Interviewer: A tryptophan sits on a strand of our target, an OB-fold domain-containing protein from Sphingomonadaceae, facing the helix of a 64-residue minibinder.

The target is: MDDAQGLSPIAAGLWAEGPPPRLIGGRKANGEIVFPLPDEPLQPLERVELSPTGTLWSWTSQEFQPKPPFSGPEPFEPFLLGYIELANEVIVESRIVGTSIDRLKLGMPMRLVIVAFDDHRSTYAFRPEQPA

The starting binder is: MKKEYRVEVILRDKEDGEHYMSIYLTASDAEEAIRHAERILEWLFERYGLGDYDEIEIRAIEED

A model of the two together, with the target as the first chain:
């Protein structure tokens, strides 16, 4: 049984179910793309499904407990954060899964995956396209 | 030409002390690397509540 199968999305409208799953963004009249698509936009936005792949534009690891009101697992566990560039669309902030810090390389190909957030909910993340 | 940078950040707080982080990115020079890192820090501050530090020190180190 897959990790995220049968779980409810953590938030409605963040991604279109696949295969492959795709994040849902909004396109402005000037062509600029934003993610996520806001519930009450200040201007009309065209719903667009974004590329399920991108490249690692930047990354960092969160090694210390952020100040309140941070909410996260207890005890705190370090996690990888990345900026994933979806070509000619947008840069998306995401957790990085399925790899370790010593395998990350700037510019490496990344793929959207849906993972368990907890026992009931799923969320999106990015992982390297190559097997771990 | 674009180069790889490690941007070291020191976050200082009178009550919490010092926290260290590194941001890895590409940039044409150190000034651009710092500007990219500052945008990432703004995202982290907004999302994770990191914005109440008394002092932030940023240094870009070219890696090659």
């Amino acid at each position: 049984m897959d990790d995220a199968q049968g779980l409810s999305p953590i938030a409605a409208g963040l991604w279109a179910e696949g295969p492959p799953p795709r994040l849902i963004g909004g396109r402005k009249a000037n062509g600029e793309i934003v993610f996520p698509l806001p519930d009450e936009p200040l201007q009309p936005l065209e719903r667009v499904e974004l590329s399920p792949t991108g490249t690692l534009w930047s990354w960092t690891s969160q090694e210390f407990q952020p100040k309140p009101p941070f909410s996260g697992p207890e005890p705190f566990e370090p996690f990888l954060l990345g900026y994933i560039e979806l070509a000619n669309e947008v840069i998306v902030e995401s957790r990085i899964v399925g790899t370790s810090i010593d395998r990350l390389k700037l510019g490496m190909p990344m793929r959207l995956v849906i993972v368990a957030f907890d026992d009931h909910r799923s969320t999106y993340a990015f992982r390297p396209e190559q097997p771990a | 030409m674009k180069k790889e940078y490690r941007v070291e950040v020191i976050l200082r707080d009178k009550e919490d002390g010092e926290h260290y982080m590194s941001i890895y990115l590409t940039a044409s020079d150190a000034e651009e690397a710092i500007r990219h890192a500052e945008r990432i820090l703004e995202w982290l501050f907004e999302r994770y509540g990191l914005g109440d530090y008394d002092e932030i020190e940023i240094r870009a180190i070219e890696e090659d």

How should we read the comparisons?

Designer: Structures and outcomes alike are computed from modelled interfaces, not measured. Each variant is made from the reference, the best design so far, and compared with it.

Interviewer: Does the binder gain or lose affinity with H to L at position 19 and Y to I at position 24?

Designer: It loses predicted affinity. In the reference, both sit on the binder's second strand: H19 touches target F64, while Y24 rests on target W59 and makes backbone hydrogen bonds with S58 and W59. The variant has no reliable placement, and neither replacement can be blamed alone.

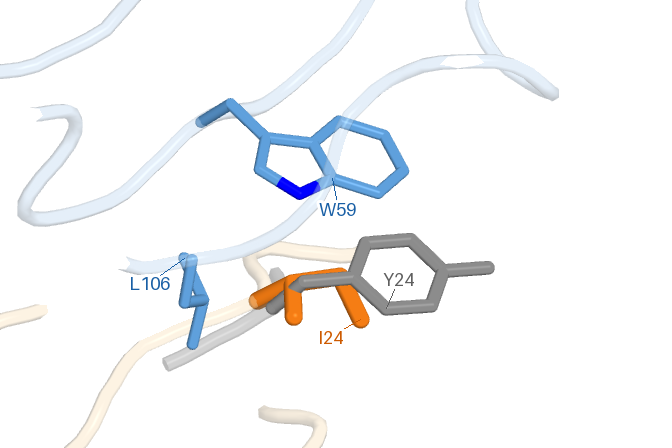
Y to I at position 24, with the old side chain gray, the new one orange, and target W59 and L106 blue. In every panel, a dashed line is a polar contact in that particular model; the text goes by what most predictions agree on, which may be fewer bonds.

Interviewer: Do I to S at position 40 and L to H at position 44 strengthen the hold?

Designer: No, predicted binding stays roughly where it was, so the reference stands. On the binder's helix, S40 gives up target W57 but keeps Y83, adding a backbone hydrogen bond to it. H44 hydrogen bonds to target Q62 and settles against L81. These gains may offset the lost nonpolar contact.

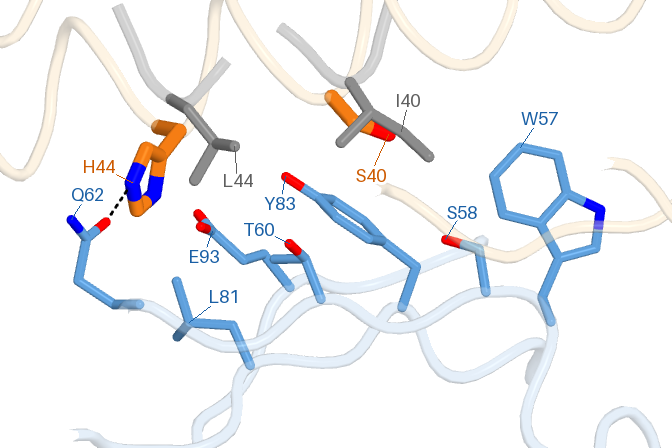
I to S at position 40 and L to H at position 44, with target residues including W57, Q62, L81 and Y83.

Interviewer: How would you classify Y to W at position 24?

Designer: Neutral in the prediction, and not kept. The larger ring reaches target S61 as well as W59, and this position's backbone bonds persist. Nearby, binder I23 meets target T60 while binder S22 loses its bond there, perhaps an even trade.

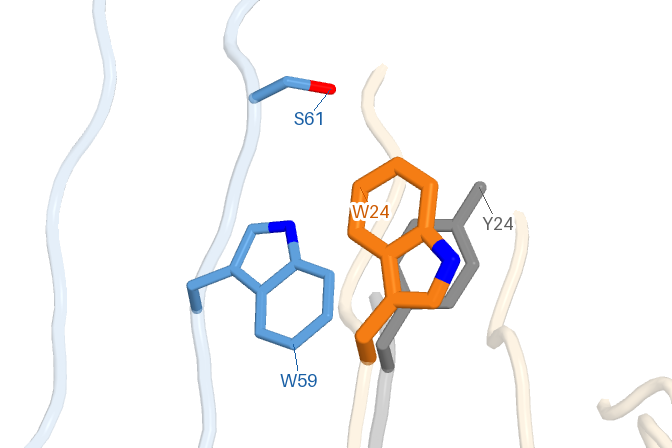
Y to W at position 24, with target W59 and S61.

Interviewer: Does Y to E at position 53 make the binder stickier?

Designer: No, it is predicted to be about equally sticky, so Y53 stays. This loop tyrosine lies against target K67. Glutamate could in principle pair with that lysine, but it finds no lasting contact.

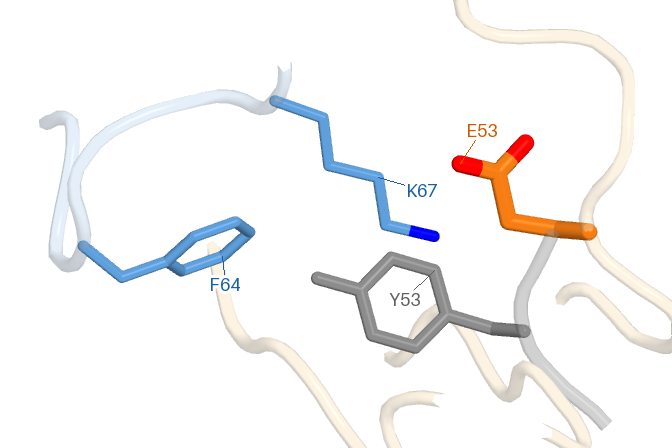
Y to E at position 53, with target F64 and K67.

Interviewer: What would you expect from E to F at position 4?

Designer: Expect weaker binding, likely. E4, on the binder's first strand, touches target L106. Phenylalanine might seem a natural partner for leucine, but the variant cannot be placed with confidence, leaving the loss unexplained.

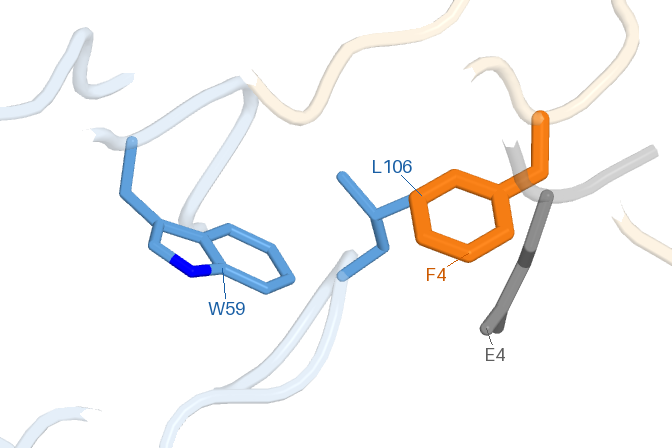
E to F at position 4, with target W59 and L106.

Interviewer: Is affinity gained or lost with H to K at position 19?

Designer: Predicted affinity is gained, and this becomes the reference. Both residues lie against target F64, so the contacts don't show why. Lysine's long, flexible stem may fit the ring better while its charge stays in water.

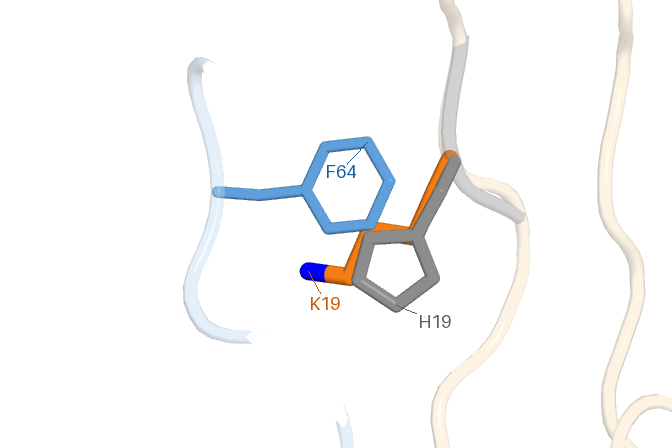
H to K at position 19, with target F64.

Interviewer: Does K to S at position 19 strengthen binding?

Designer: No, predicted binding gets weaker, and K19 stays. Serine only grazes target F64, which suggests this position needs enough length to cover the ring.

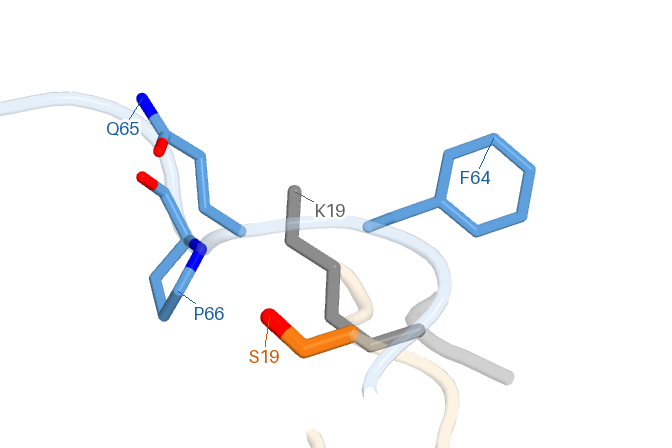
K to S at position 19, with target F64, Q65 and P66.

Interviewer: How do you classify Y to N at position 24 with Y to F at position 53?

Designer: Affinity-reducing, as modelled. N24 keeps its backbone pairing and contact with target W59 but loses the bond to S58. F53 keeps target K67 and adds F64. Losing the ring at 24 may outweigh that gain, though the effects aren't separated.

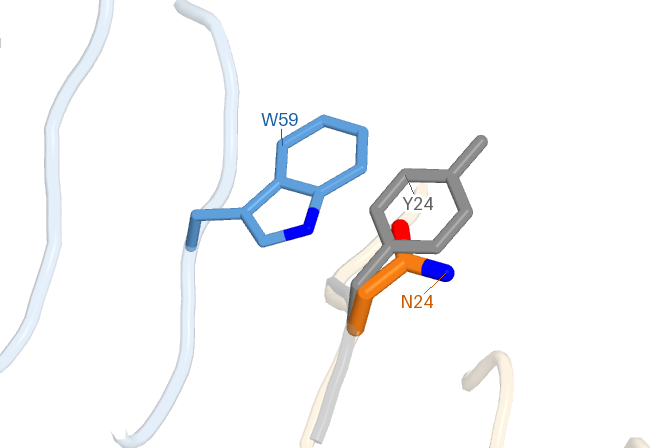
Y to N at position 24, with target W59.

Interviewer: Is the binder stickier with L to A at position 11 and L to K at position 50?

Designer: No, it is predicted to be less sticky. L11, on the first strand, rests on target F64, and loop residue L50 brushes target Q62 and F64. Neither replacement keeps a stable contact. Uncovering F64 may be the cost, despite a new backbone pairing between binder S22 and target S61.

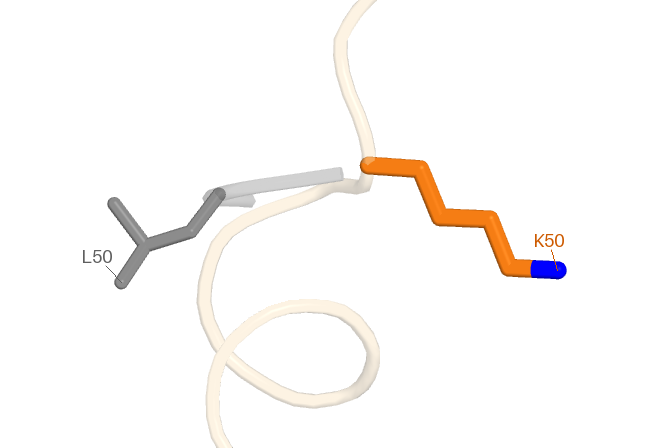
L to K at position 50, with the old binder laid onto the new pose and no target residue near enough to draw.

Interviewer: What should we expect from R to H at position 47?

Designer: Expect weaker binding, probably. Helix residue R47 forms a salt bridge with target E93, which the shorter, mostly uncharged histidine does not maintain. Binder W43 also leaves target Y83. Either loss could matter, and new contacts elsewhere apparently don't compensate.

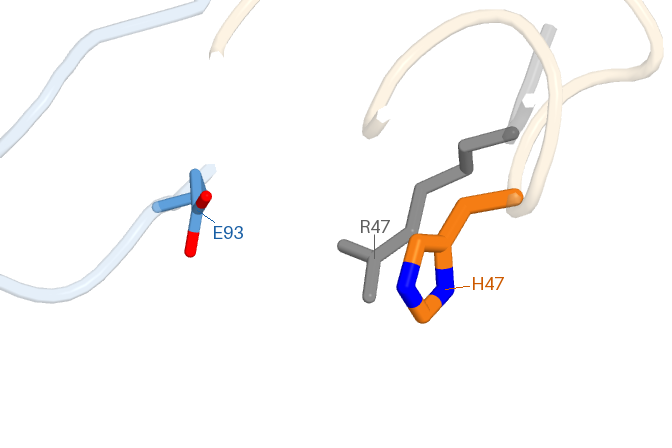
R to H at position 47, with target E93.

Interviewer: Does L to W at position 25 gain or lose affinity?

Designer: It loses a great deal of predicted affinity. L25, on the second strand, only skims target W57, S58 and L106. With tryptophan, no convincing bound arrangement emerges. Perhaps the bulky ring crowds the interface or the binder's own core.

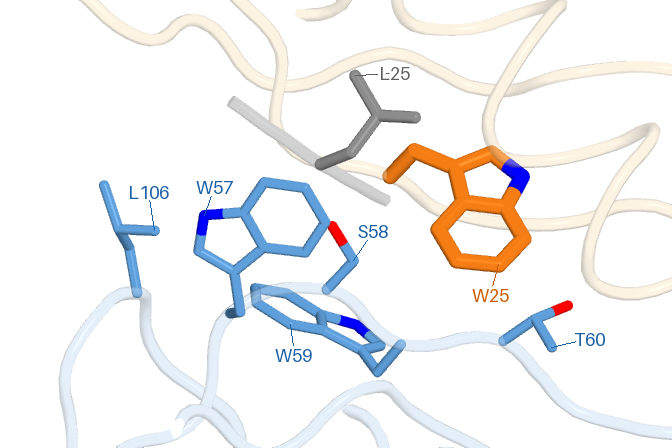
L to W at position 25, with target residues including W57, S58 and L106.

Interviewer: Do L to W at position 44 and Y to I at position 48 strengthen the hold?

Designer: Yes, they strengthen predicted binding, and both enter the reference. L44 hardly reaches the target, whereas W44 lies against its Q62, F79 and L81. One helical turn along, I48 keeps target F70 but gives up the tyrosine's contacts with F79 and L81. The smaller residue may make room for the larger, so the credit belongs to the pair.

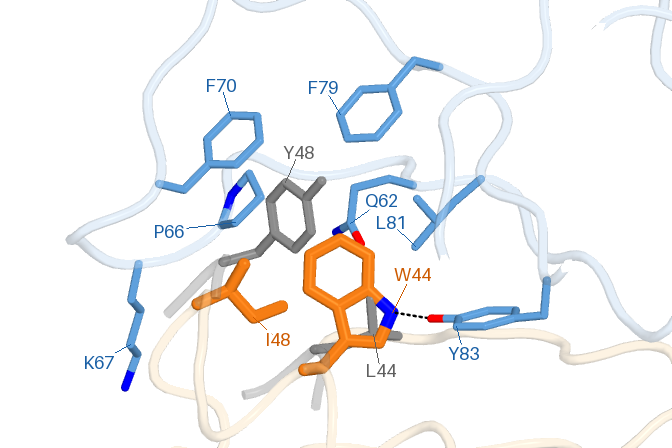
L to W at position 44 and Y to I at position 48, with target residues including Q62, F70, F79 and L81.

Interviewer: How would you classify L to G at position 50?

Designer: Strongly affinity-enhancing in the prediction, and it is carried forward. In the reference, L50 has no persistent contact, while G50 lightly touches the target loop from P66 to P69. Binder W44 also trades target F79 and L81 for F64. Glycine lacks a side chain and allows unusual backbone angles, which may let the two loops settle together.

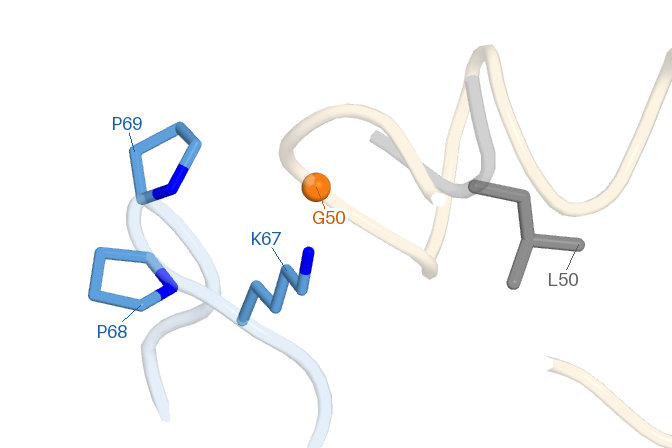
L to G at position 50, with the old binder laid onto the new pose, beside target K67, P68 and P69.

Interviewer: Do D to Y at position 16 and I to V at position 40 make it stickier?

Designer: Yes, stickier by prediction, and both are kept. Loop residue D16 barely reaches target K67, whereas Y16 lies against K67 and P68. V40 preserves the contacts with target W57 and Y83. An aromatic face suits proline and lysine's stem, a plausible explanation, but neither replacement is isolated.

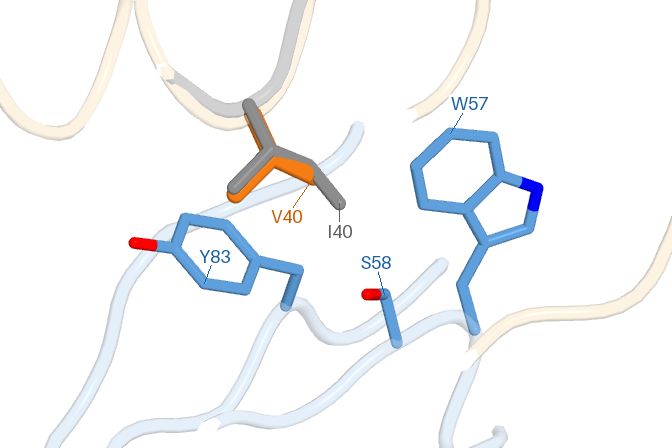
I to V at position 40, with target W57, S58 and Y83.

Interviewer: What would you expect from S to N at position 22?

Designer: Expect roughly unchanged binding, so S22 stays. Both strand residues make a backbone hydrogen bond with target T60, which may be why the side chain matters little.

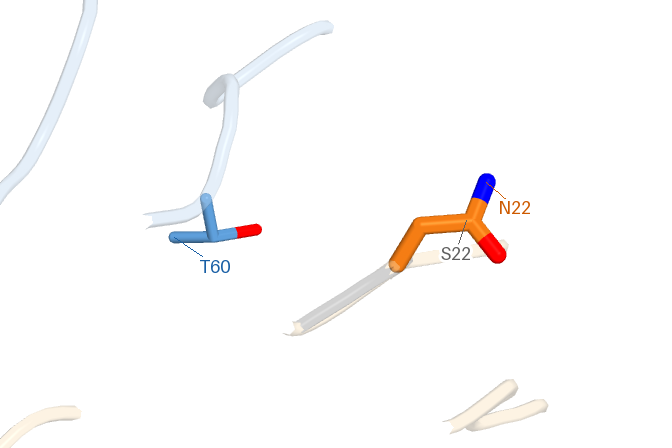
S to N at position 22, with target T60.

Interviewer: Is affinity gained or lost with T to N at position 26 and R to D at position 47?

Designer: Neither; predicted affinity is conserved, and the reference stands. On the second strand, N26 touches target L106 as threonine does. R47 by now only brushes target P36, E93 and Y124, so there is no salt bridge to lose. That may explain the tolerance, although D47 puts a negative charge against target E93.

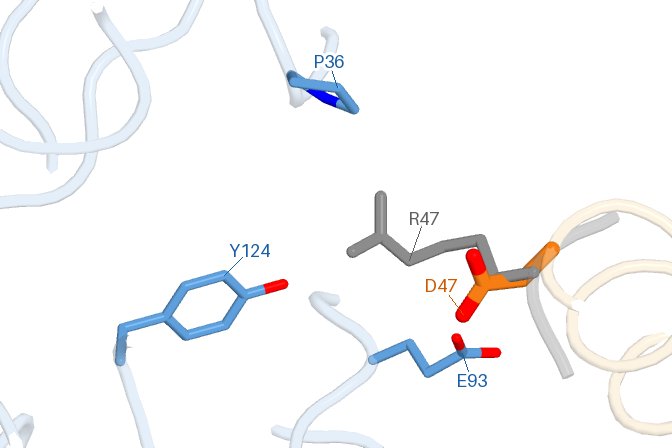
R to D at position 47, with target P36, E93 and Y124.

Interviewer: Does D to A at position 52 strengthen binding?

Designer: No, modelled binding gets weaker. The backbone hydrogen bond to target K67 survives, but binder D13 no longer rests against that lysine. The aspartate may help organize the binder loops around it.

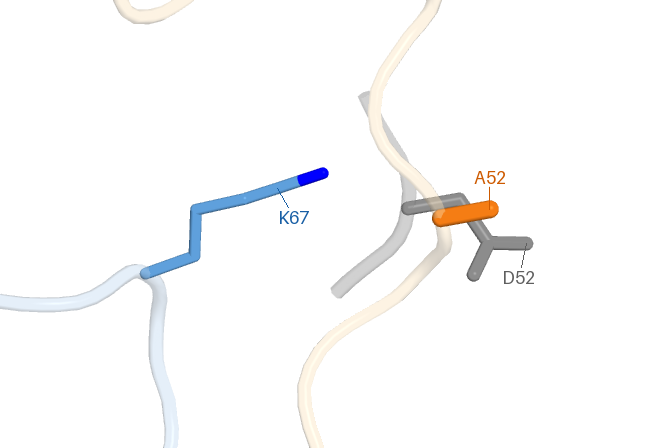
D to A at position 52, with target K67.

Interviewer: How do you classify L to Y at position 11 with W to H at position 43?

Designer: Sharply affinity-reducing, as computed. In the reference, L11 just grazes target F64, while helix residue W43 spans target W57, Y83 and I91. The variant has no dependable placement. Histidine may cover that patch poorly, or tyrosine may disturb the binder's fold.

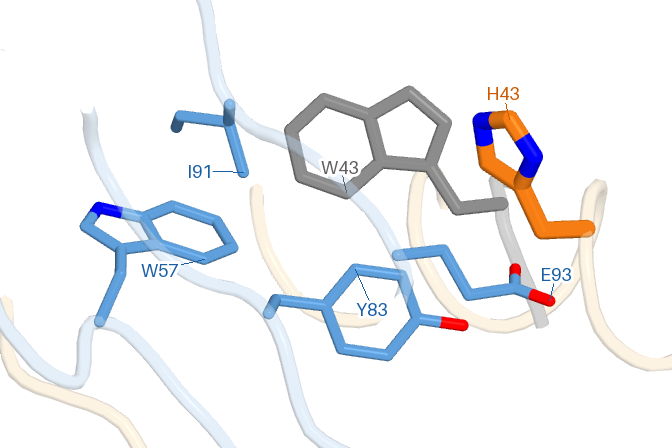
W to H at position 43, with target W57, Y83, I91 and E93.

Interviewer: Is it stickier with L to W at position 25 and H to L at position 36?

Designer: No, it is predicted to be far less sticky. In the reference, helix residue H36 leans on target W57, and L25 skims target W57, S58 and L106. The variant's position on the target is uncertain. Tryptophan at 25 alone already brings a large predicted loss, so this says little about leucine at 36.

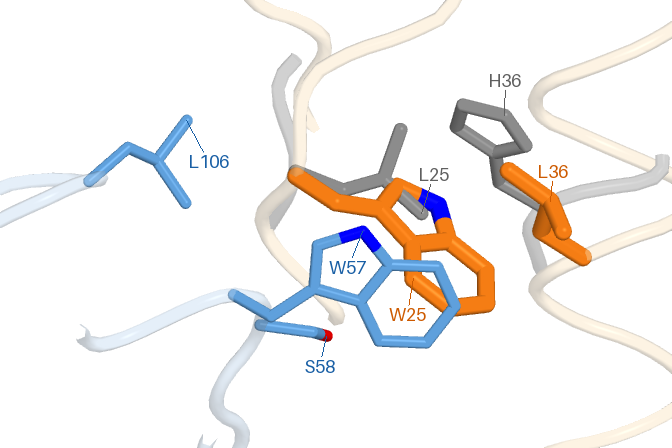
L to W at position 25 and H to L at position 36, with target W57, S58 and L106.

Interviewer: Which design comes out best overall?

Designer: The one carrying Y16, K19, V40, W44, I48 and G50. Its predicted binding is far better than the starting binder's, and its interface is modelled with confidence.

Its sequence is: MKKEYRVEVILRDKEYGEKYMSIYLTASDAEEAIRHAERVLEWWFERIGGGDYDEIEIRAIEED

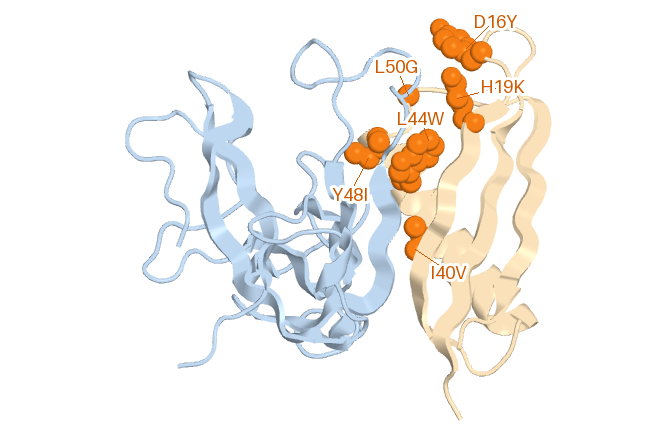
The final complex, with the target pale blue, the binder pale orange, and side chains that differ from the start as orange spheres.

Interviewer: So what does this target want from a binder?

Designer: The predictions favor a strand that hydrogen bonds along target S58 to T60 through binder positions 22 and 24, with an aromatic ring at 24 against target W59 and a long side chain, lysine, at 19 against target F64.

On the helix, they favor covering target W57, Y83 and I91 with H36, a branched nonpolar residue at 40 and tryptophan at 43. A large ring at 44, paired with isoleucine at 48, extends that cover to target Q62, F64 and P66. Around target K67, they favor glycine at binder position 50 and aspartate at 52, with binder D13 supplying a salt bridge and Y16 an aromatic face.

They argue against tryptophan at 25, phenylalanine at 4, serine at 19 and alanine at 52, and against histidine at 47 while arginine there bridges to target E93. Replacing binder L11 or W43 also looks risky, though that evidence comes only from paired replacements.